Designing a minibinder against a tRNA-binding arm domain

A lone tryptophan marks the mostly helical, leucine-rich binding site of the target, a Ramlibacter protein containing a valyl-tRNA synthetase tRNA-binding arm domain.

Target sequence: MSQVPSHPAIEQARSKTDQVQRDLEVASAELGLTHGALERELPPDVKQGDVAWALHQNKVLERKVQQAAEELEEVTELLEQVKGDGA

Starting binder: MKNDDDDDDDDDDDDDEIIKMLKKMMKKIKLVQKQNKLLRLFVVSPKHIPKAVRLLKRVDKITDDDDDIDDDALFEIEDEVDDLLEEIEEEEE

Predicted complex (target, then binder):
Amino acid sequence: MSQVPSHPAIEQARSKTDQVQRDLEVASAELGLTHGALERELPPDVKQGDVAWALHQNKVLERKVQQAAEELEEVTELLEQVKGDGA
Amino acid sequence: MKNDDDDDDDDDDDDDEIIKMLKKMMKKIKLVQKQNKLLRLFVVSPKHIPKAVRLLKRVDKITDDDDDIDDDALFEIEDEVDDLLEEIEEEEE
């Protein structure tokens, strides 16, 4: 008998949280790649004013997204603790 | 059938926190995707850099407050980025 699945909402929440964490990590990595490519491809005289500002803001957002992924990692760990209690 | 319903069914607070956190993180993902598309314009469509920078400044403004991204501001930014990308696609013909 499968005694099983009394808490599909918890499993769905766990799966969604893990998916969002991975998407945040991918998003942060994409920002880093784009930043590196722009640093290499744009000439120094183009990297002034608004363009330089935009490159800086890309690093700021990249860091905020990395922090968000770390926060979700903690949530994922909490959801794993629930699996034994949810039965 | 006892009156123990309070013990097992009151986990709504935990679910609300998780849902709130997920929505906050999904907003960050949406912003990253739009910012990345805007930054690519610096190389592939330089004539649109002024519009891209204007939108990037709005992204910075709504992320300046670290608590939660305003839903209306996020929607406006996404809509304007999508409109700009459509405009560029139409010009390539």
């Amino acid at each position: 008998m499968s005694q099983v699945p009394s808490h599909p909402a918890i499993e769905q929440a766990r799966s969604k949280t893990d998916q969002v964490q991975r998407d945040l990590e991918v998003a942060s990595a994409e920002l880093g790649l784009t930043h590196g490519a722009l640093e290499r491809e744009l000439p120094p005289d183009v990297k002034q004013g608004d363009v330089a500002w935009a490159l800086h803001q890309n690093k700021v957002l990249e860091r905020k997204v990395q922090q968000a992924a770390e926060e979700l990692e903690e949530v994922t760990e909490l959801l794993e603790q629930v699996k034994g209690d949810g039965a | 059938m006892k009156n123990d319903d309070d013990d097992d069914d009151d986990d709504d607070d935990d679910d609300d926190e998780i849902i709130k956190m997920l929505k906050k993180m999904m907003k960050k993902i949406k912003l990253v995707q739009k910012q990345n598309k805007l930054l690519r314009l610096f190389v592939v469509s330089p004539k649109h850099i002024p519009k891209a920078v204007r939108l990037l400044k709005r992204v910075d403004k709504i992320t300046d407050d670290d608590d939660d991204i305003d839903d209306d501001a996020l929607f406006e930014i996404e809509d304007e980025v999508d409109d700009l990308l459509e405009e560029i696609e139409e010009e390539e013909e």

All structures and binding outcomes here were computed, and none was measured in the lab. The 93-residue binder met the target mainly through two helices, the second lying against that tryptophan, Trp53. Each round made one change to the template, meaning the best design so far.

Round 1. Per the model, L31F probably lowered affinity for the target. Binder Leu31, in the first helix, had only grazed target Leu61, and with phenylalanine the complex could not be placed reliably. The rigid ring may have been awkward here, but so small a contact explains little. The change was dropped.

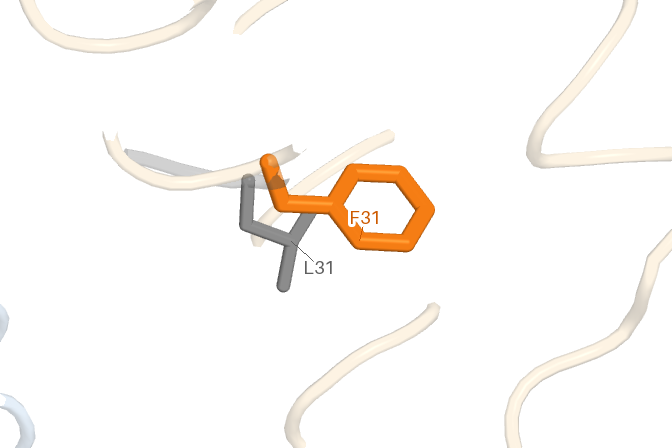
L31F, with no target residue near enough to draw; close-ups show the old side chain in gray, the new in orange and target residues in blue. In every panel, a dashed line is a polar contact in that particular model; a bond that most other predictions lack is treated as absent in the text.

Round 2. Relative to the template, D60L weakened the predicted association. Binder Asp60, in the second helix, had rested against target Trp53 and Gln57 and hydrogen-bonded to the latter. Leucine's side chain cannot make that bond, which may be why no dependable binding mode emerged. Aspartate stayed.

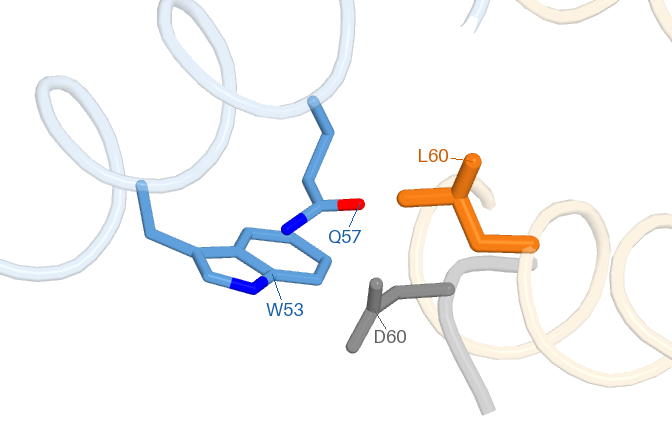
D60L with target Trp53 and Gln57.

Round 3. Our calculations indicated that F42M disfavored complex formation. Binder Phe42, late in the first helix, had sat against a nonpolar patch formed by target Leu38, Leu42, Val51 and Ala54. The methionine variant's position was uncertain, but a slim, flexible chain plausibly covers this patch less well than a ring. The template stood.

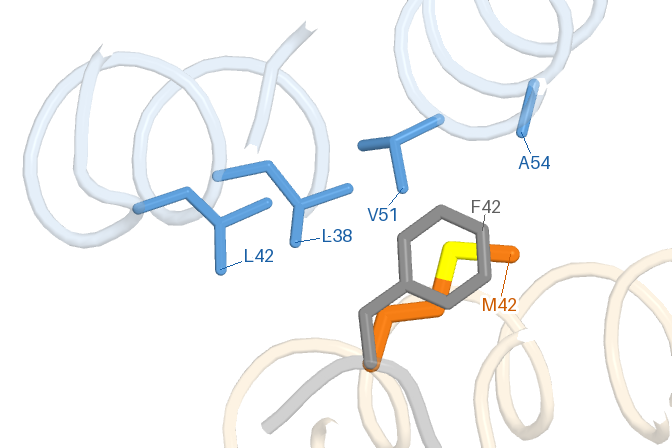
F42M with target Leu38, Leu42, Val51 and Ala54.

Round 4. The sequence containing I49G was predicted to bind much more loosely. Binder Ile49, in the second helix, had leaned on target Val51, and the variant found no convincing placement. Glycine removes the side chain and tends to destabilize helices, and either effect could have contributed. Isoleucine was kept.

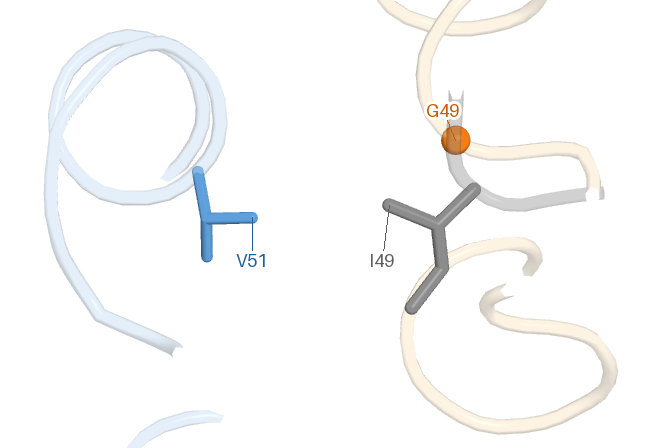
I49G with target Val51.

Round 5. Per the model, M25Y probably boosted affinity. Binder Met25, in the first helix, had touched target Leu24, Ala68, Glu71 and Leu72. Tyrosine kept the three nonpolar partners and hydrogen-bonded to Glu71. A ring tipped with a hydroxyl apparently suited this greasy surface with an acidic edge, even though binder Val32 lost touch with target Val65. This design became the template.

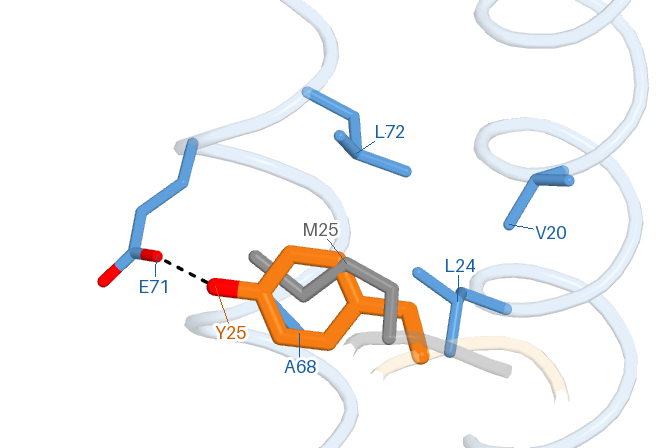
M25Y with target Val20, Leu24, Ala68, Glu71 and Leu72.

Round 6. Against the new template, M26F weakened the modelled association. Binder Met26, in the first helix, had reached target Val20, whereas phenylalanine held no consistent contact. The flexible chain may have fitted where a ring could not. Added packing between binder Asp60 and target Gln57 did not compensate, and methionine stayed.

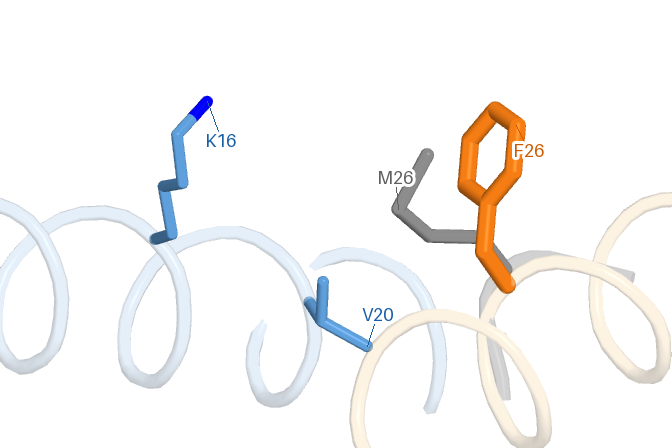
M26F with target Lys16 and Val20.

Round 7. Our calculations indicated that F42M, now alongside Tyr25, strongly disfavored complex formation. Binder Met42 retained target Ala54 but gave up Leu38, Leu42 and Val51, supporting the idea that the patch called for a broad ring. The change was discarded.

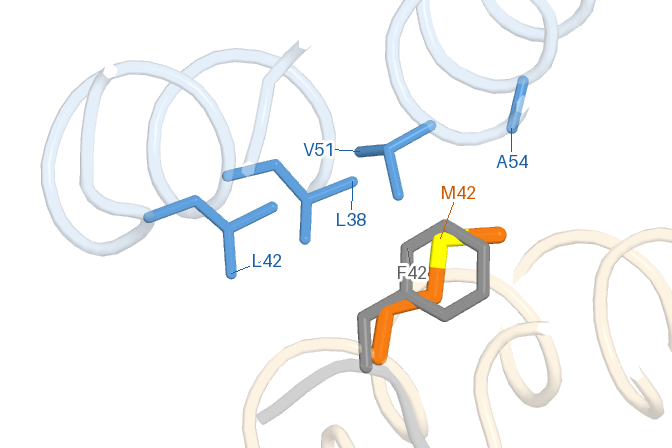
F42M with target Leu38, Leu42, Val51 and Ala54.

Round 8. The sequence containing D6F was expected to bind about as tightly as the template. Position 6 lay in the binder's acidic N-terminal loop, where neither residue engaged the target steadily. The ring presumably had nothing to settle against, and it was not adopted.

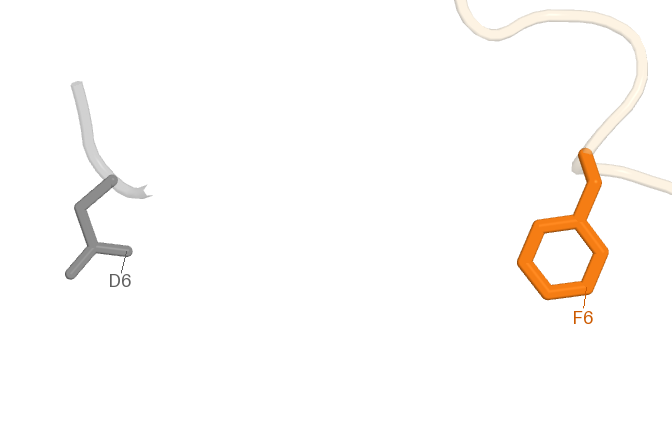
D6F, with the old binder laid onto the new pose and no target residue near enough to draw.

Round 9. Per the model, L39V probably lowered affinity sharply. Binder Leu39, in the first helix, had spanned target Thr34, Leu38 and Asn58, but the shorter valine reached only Leu38. Nearby, binder Asn36 traded its hydrogen bond to target Thr34 for simple packing. Side-chain reach seemed to matter, and leucine remained.

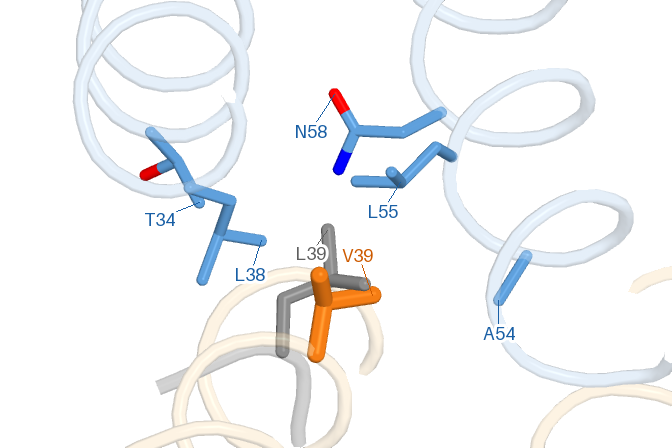
L39V with target Thr34, Leu38, Ala54, Leu55 and Asn58.

Round 10. Relative to the template, L39P greatly weakened the predicted association. No trustworthy arrangement replaced binder Leu39's contacts with target Thr34, Leu38 and Asn58. Proline, like valine, lacks leucine's reach, and it probably also disturbed the helix, having no backbone NH to donate. It was set aside.

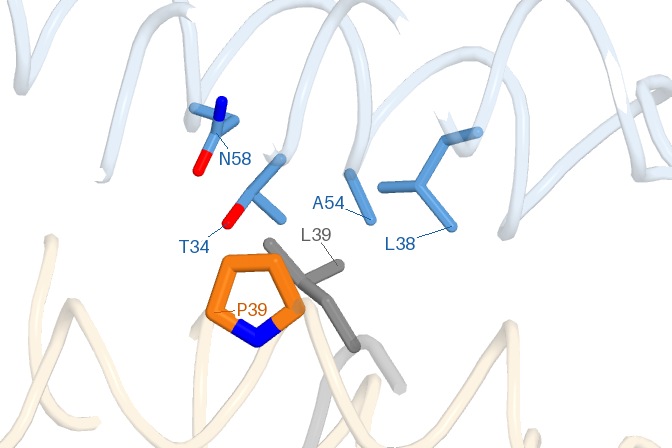
L39P with target Thr34, Leu38, Ala54 and Asn58.

Round 11. Our calculations indicated that V53I was roughly neutral toward complex formation. Both residues, in the binder's second helix, lay against target Asp50. The extra carbon found no new partner and likely offered little to a charged neighbor. Valine was retained.

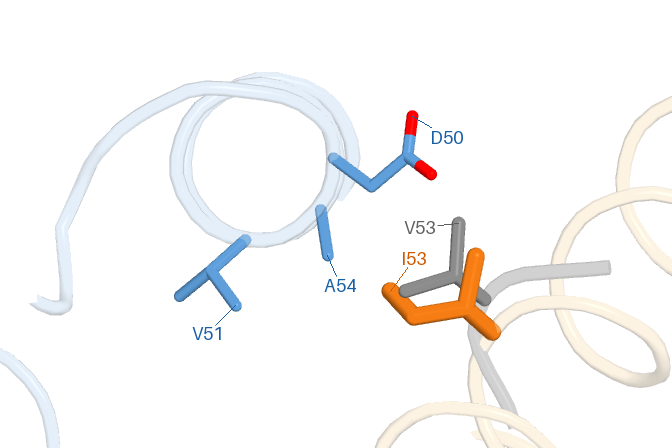
V53I with target Asp50, Val51 and Ala54.

Round 12. The sequence containing D15I was predicted to bind more tightly. Binder Asp15, early in the first helix, had only brushed target Ala9, while isoleucine nestled against target Ile10. Replacing a charge with a hydrocarbon chain probably extended the nonpolar interface. The template now carried D15I/M25Y.

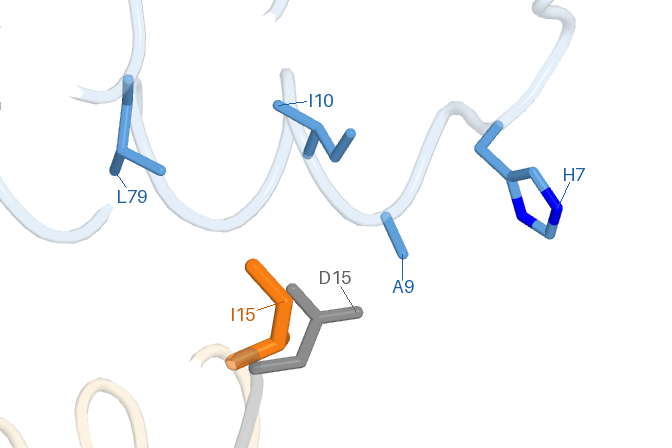
D15I with target His7, Ala9, Ile10 and Leu79.

Round 13. Per the model, P46I probably lowered affinity substantially. Neither residue, in the loop between the binder's helices, made lasting contact with the target. Farther away, binder Gln35 lost its hydrogen bond to target Asn58 and gained packing on Leu61. The effect was likely indirect, perhaps because proline had shaped the turn. Proline stayed.

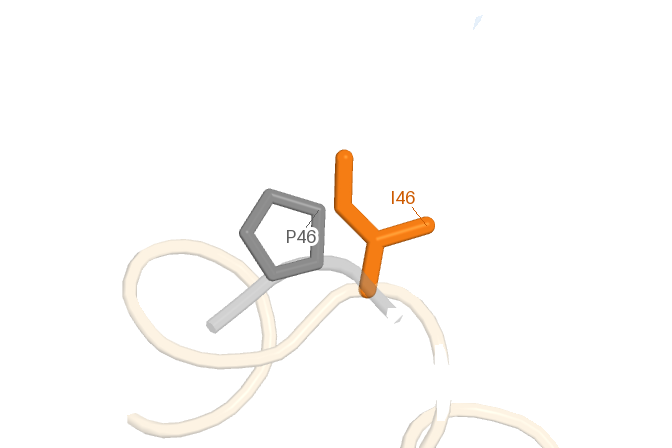
P46I, with no target residue near enough to draw.

Round 14. Compared with the template, I29L weakened the computed association. Both isomers, in the binder's first helix, touched target Asp23 and Leu24, so local contacts did not explain the result. Altered branching may have shifted the helix: binder Gln35 again lost its bond to target Asn58, while binder Val32 and Gln35 picked up target Val65 and Leu61, respectively. The change was dropped.

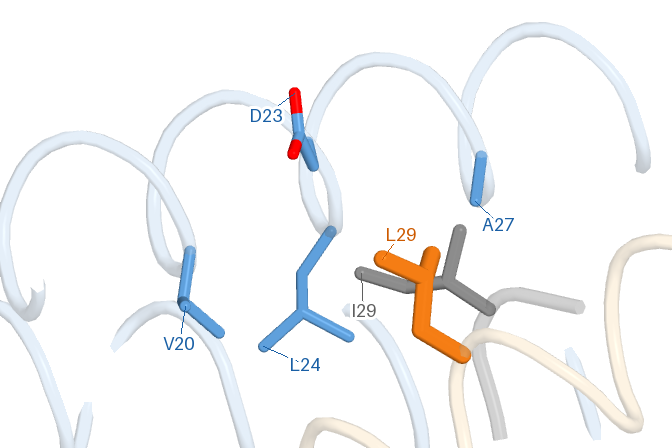
I29L with target Val20, Asp23, Leu24 and Ala27.

Round 15. Our calculations indicated that F42M, on the D15I/M25Y template, strongly disfavored complex formation. Binder Met42 left target Leu38 and merely skimmed Leu42, Val51 and Ala54. Binder Val43 picked up target Leu38, but binder Asp60 lost its hydrogen bond to target Gln57. Methionine again seemed unable to cover the patch, so phenylalanine remained.

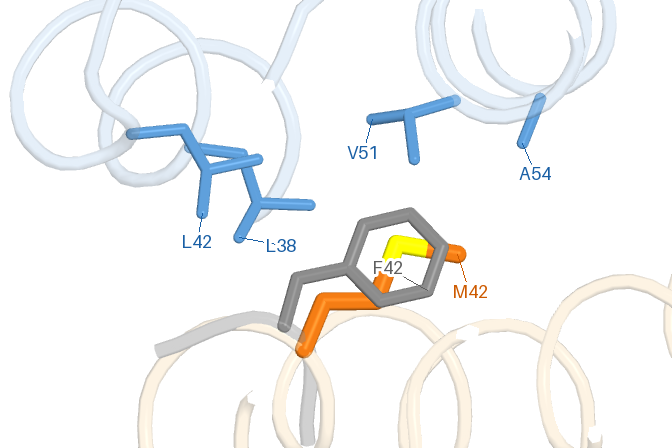
F42M with target Leu38, Leu42, Val51 and Ala54.

Round 16. The sequence containing L56N was expected to bind far more loosely. Binder Leu56, in the second helix, had lightly touched target Trp53 and Ala54, and the variant could not be positioned with confidence. Such light contact hardly explains the drop; polar asparagine may also have unsettled the binder's own fold. Leucine was kept.

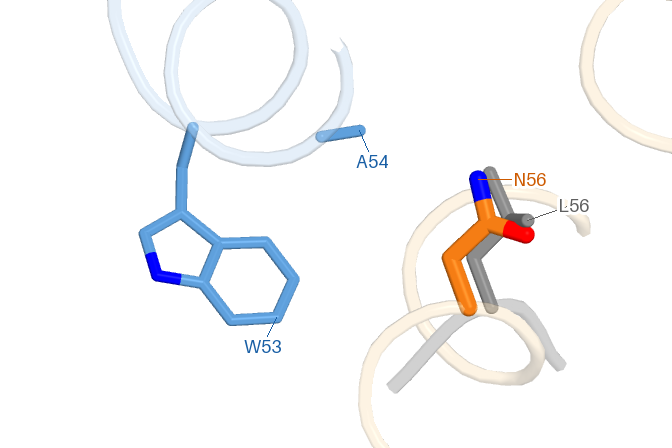
L56N with target Trp53 and Ala54.

Round 17. Per the model, K28L probably boosted affinity. Binder Lys28, in the first helix, had no stable target partner in the template. Leucine settled onto target Val65, and binder Thr63 gained contact with target Leu61. An uncharged side chain likely suited this nonpolar stretch better, and the change was carried forward.

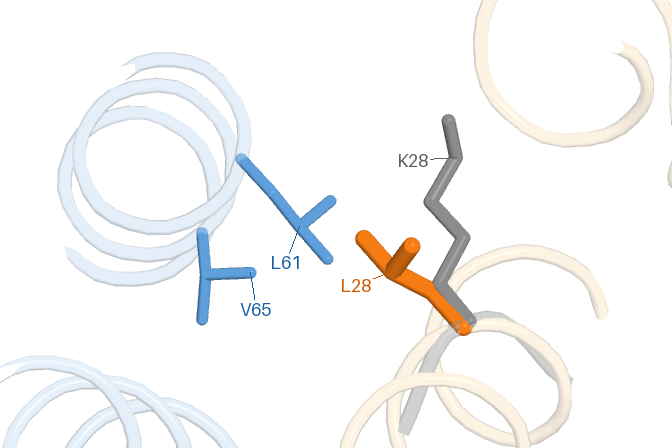
K28L with target Leu61 and Val65.

The best design overall was D15I/M25Y/K28L, with a confidently modelled interface and much stronger predicted binding than the start.

Final binder: MKNDDDDDDDDDDDIDEIIKMLKKYMKLIKLVQKQNKLLRLFVVSPKHIPKAVRLLKRVDKITDDDDDIDDDALFEIEDEVDDLLEEIEEEEE

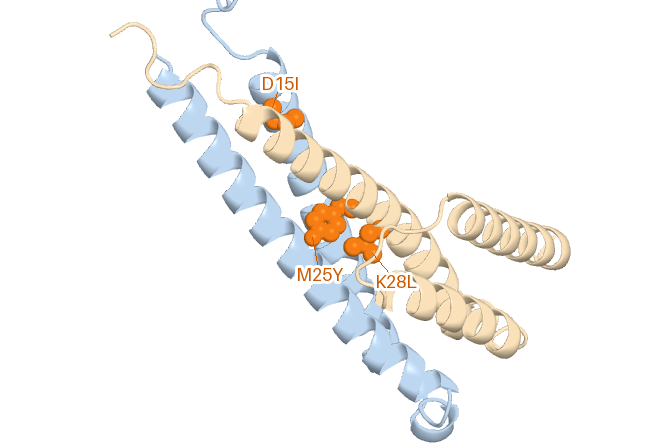
The whole final complex, with the target pale blue, the binder pale orange and the side chains that differ from the start as orange spheres.

For this target, the predictions favored a long nonpolar face on the binder's first helix: Ile15 against target Ile10, Leu28 against target Val65, Leu39 reaching across target Thr34, Leu38 and Asn58, and an aromatic Phe42 over the patch around target Val51. Binder Met26 and Ile29 were preferred to the alternatives tried, while Ile18, Met21, Leu22 and Val32 completed the face but were never varied. Polar groups were favored where they had partners, with binder Tyr25 bonding to target Glu71 and binder Asp60 to target Gln57. Binder Gln35, Asn36 and Lys57, also untested, paired with target Asn58, Thr34 and Asp50, respectively.

The predictions argued against shortening binder Leu39, replacing Phe42 with methionine, putting phenylalanine at 26 or 31, or giving up Pro46, Ile49 or Leu56, which may support the binder's shape. Added hydrophobicity was favored only where it met a nonpolar target surface without costing a hydrogen bond.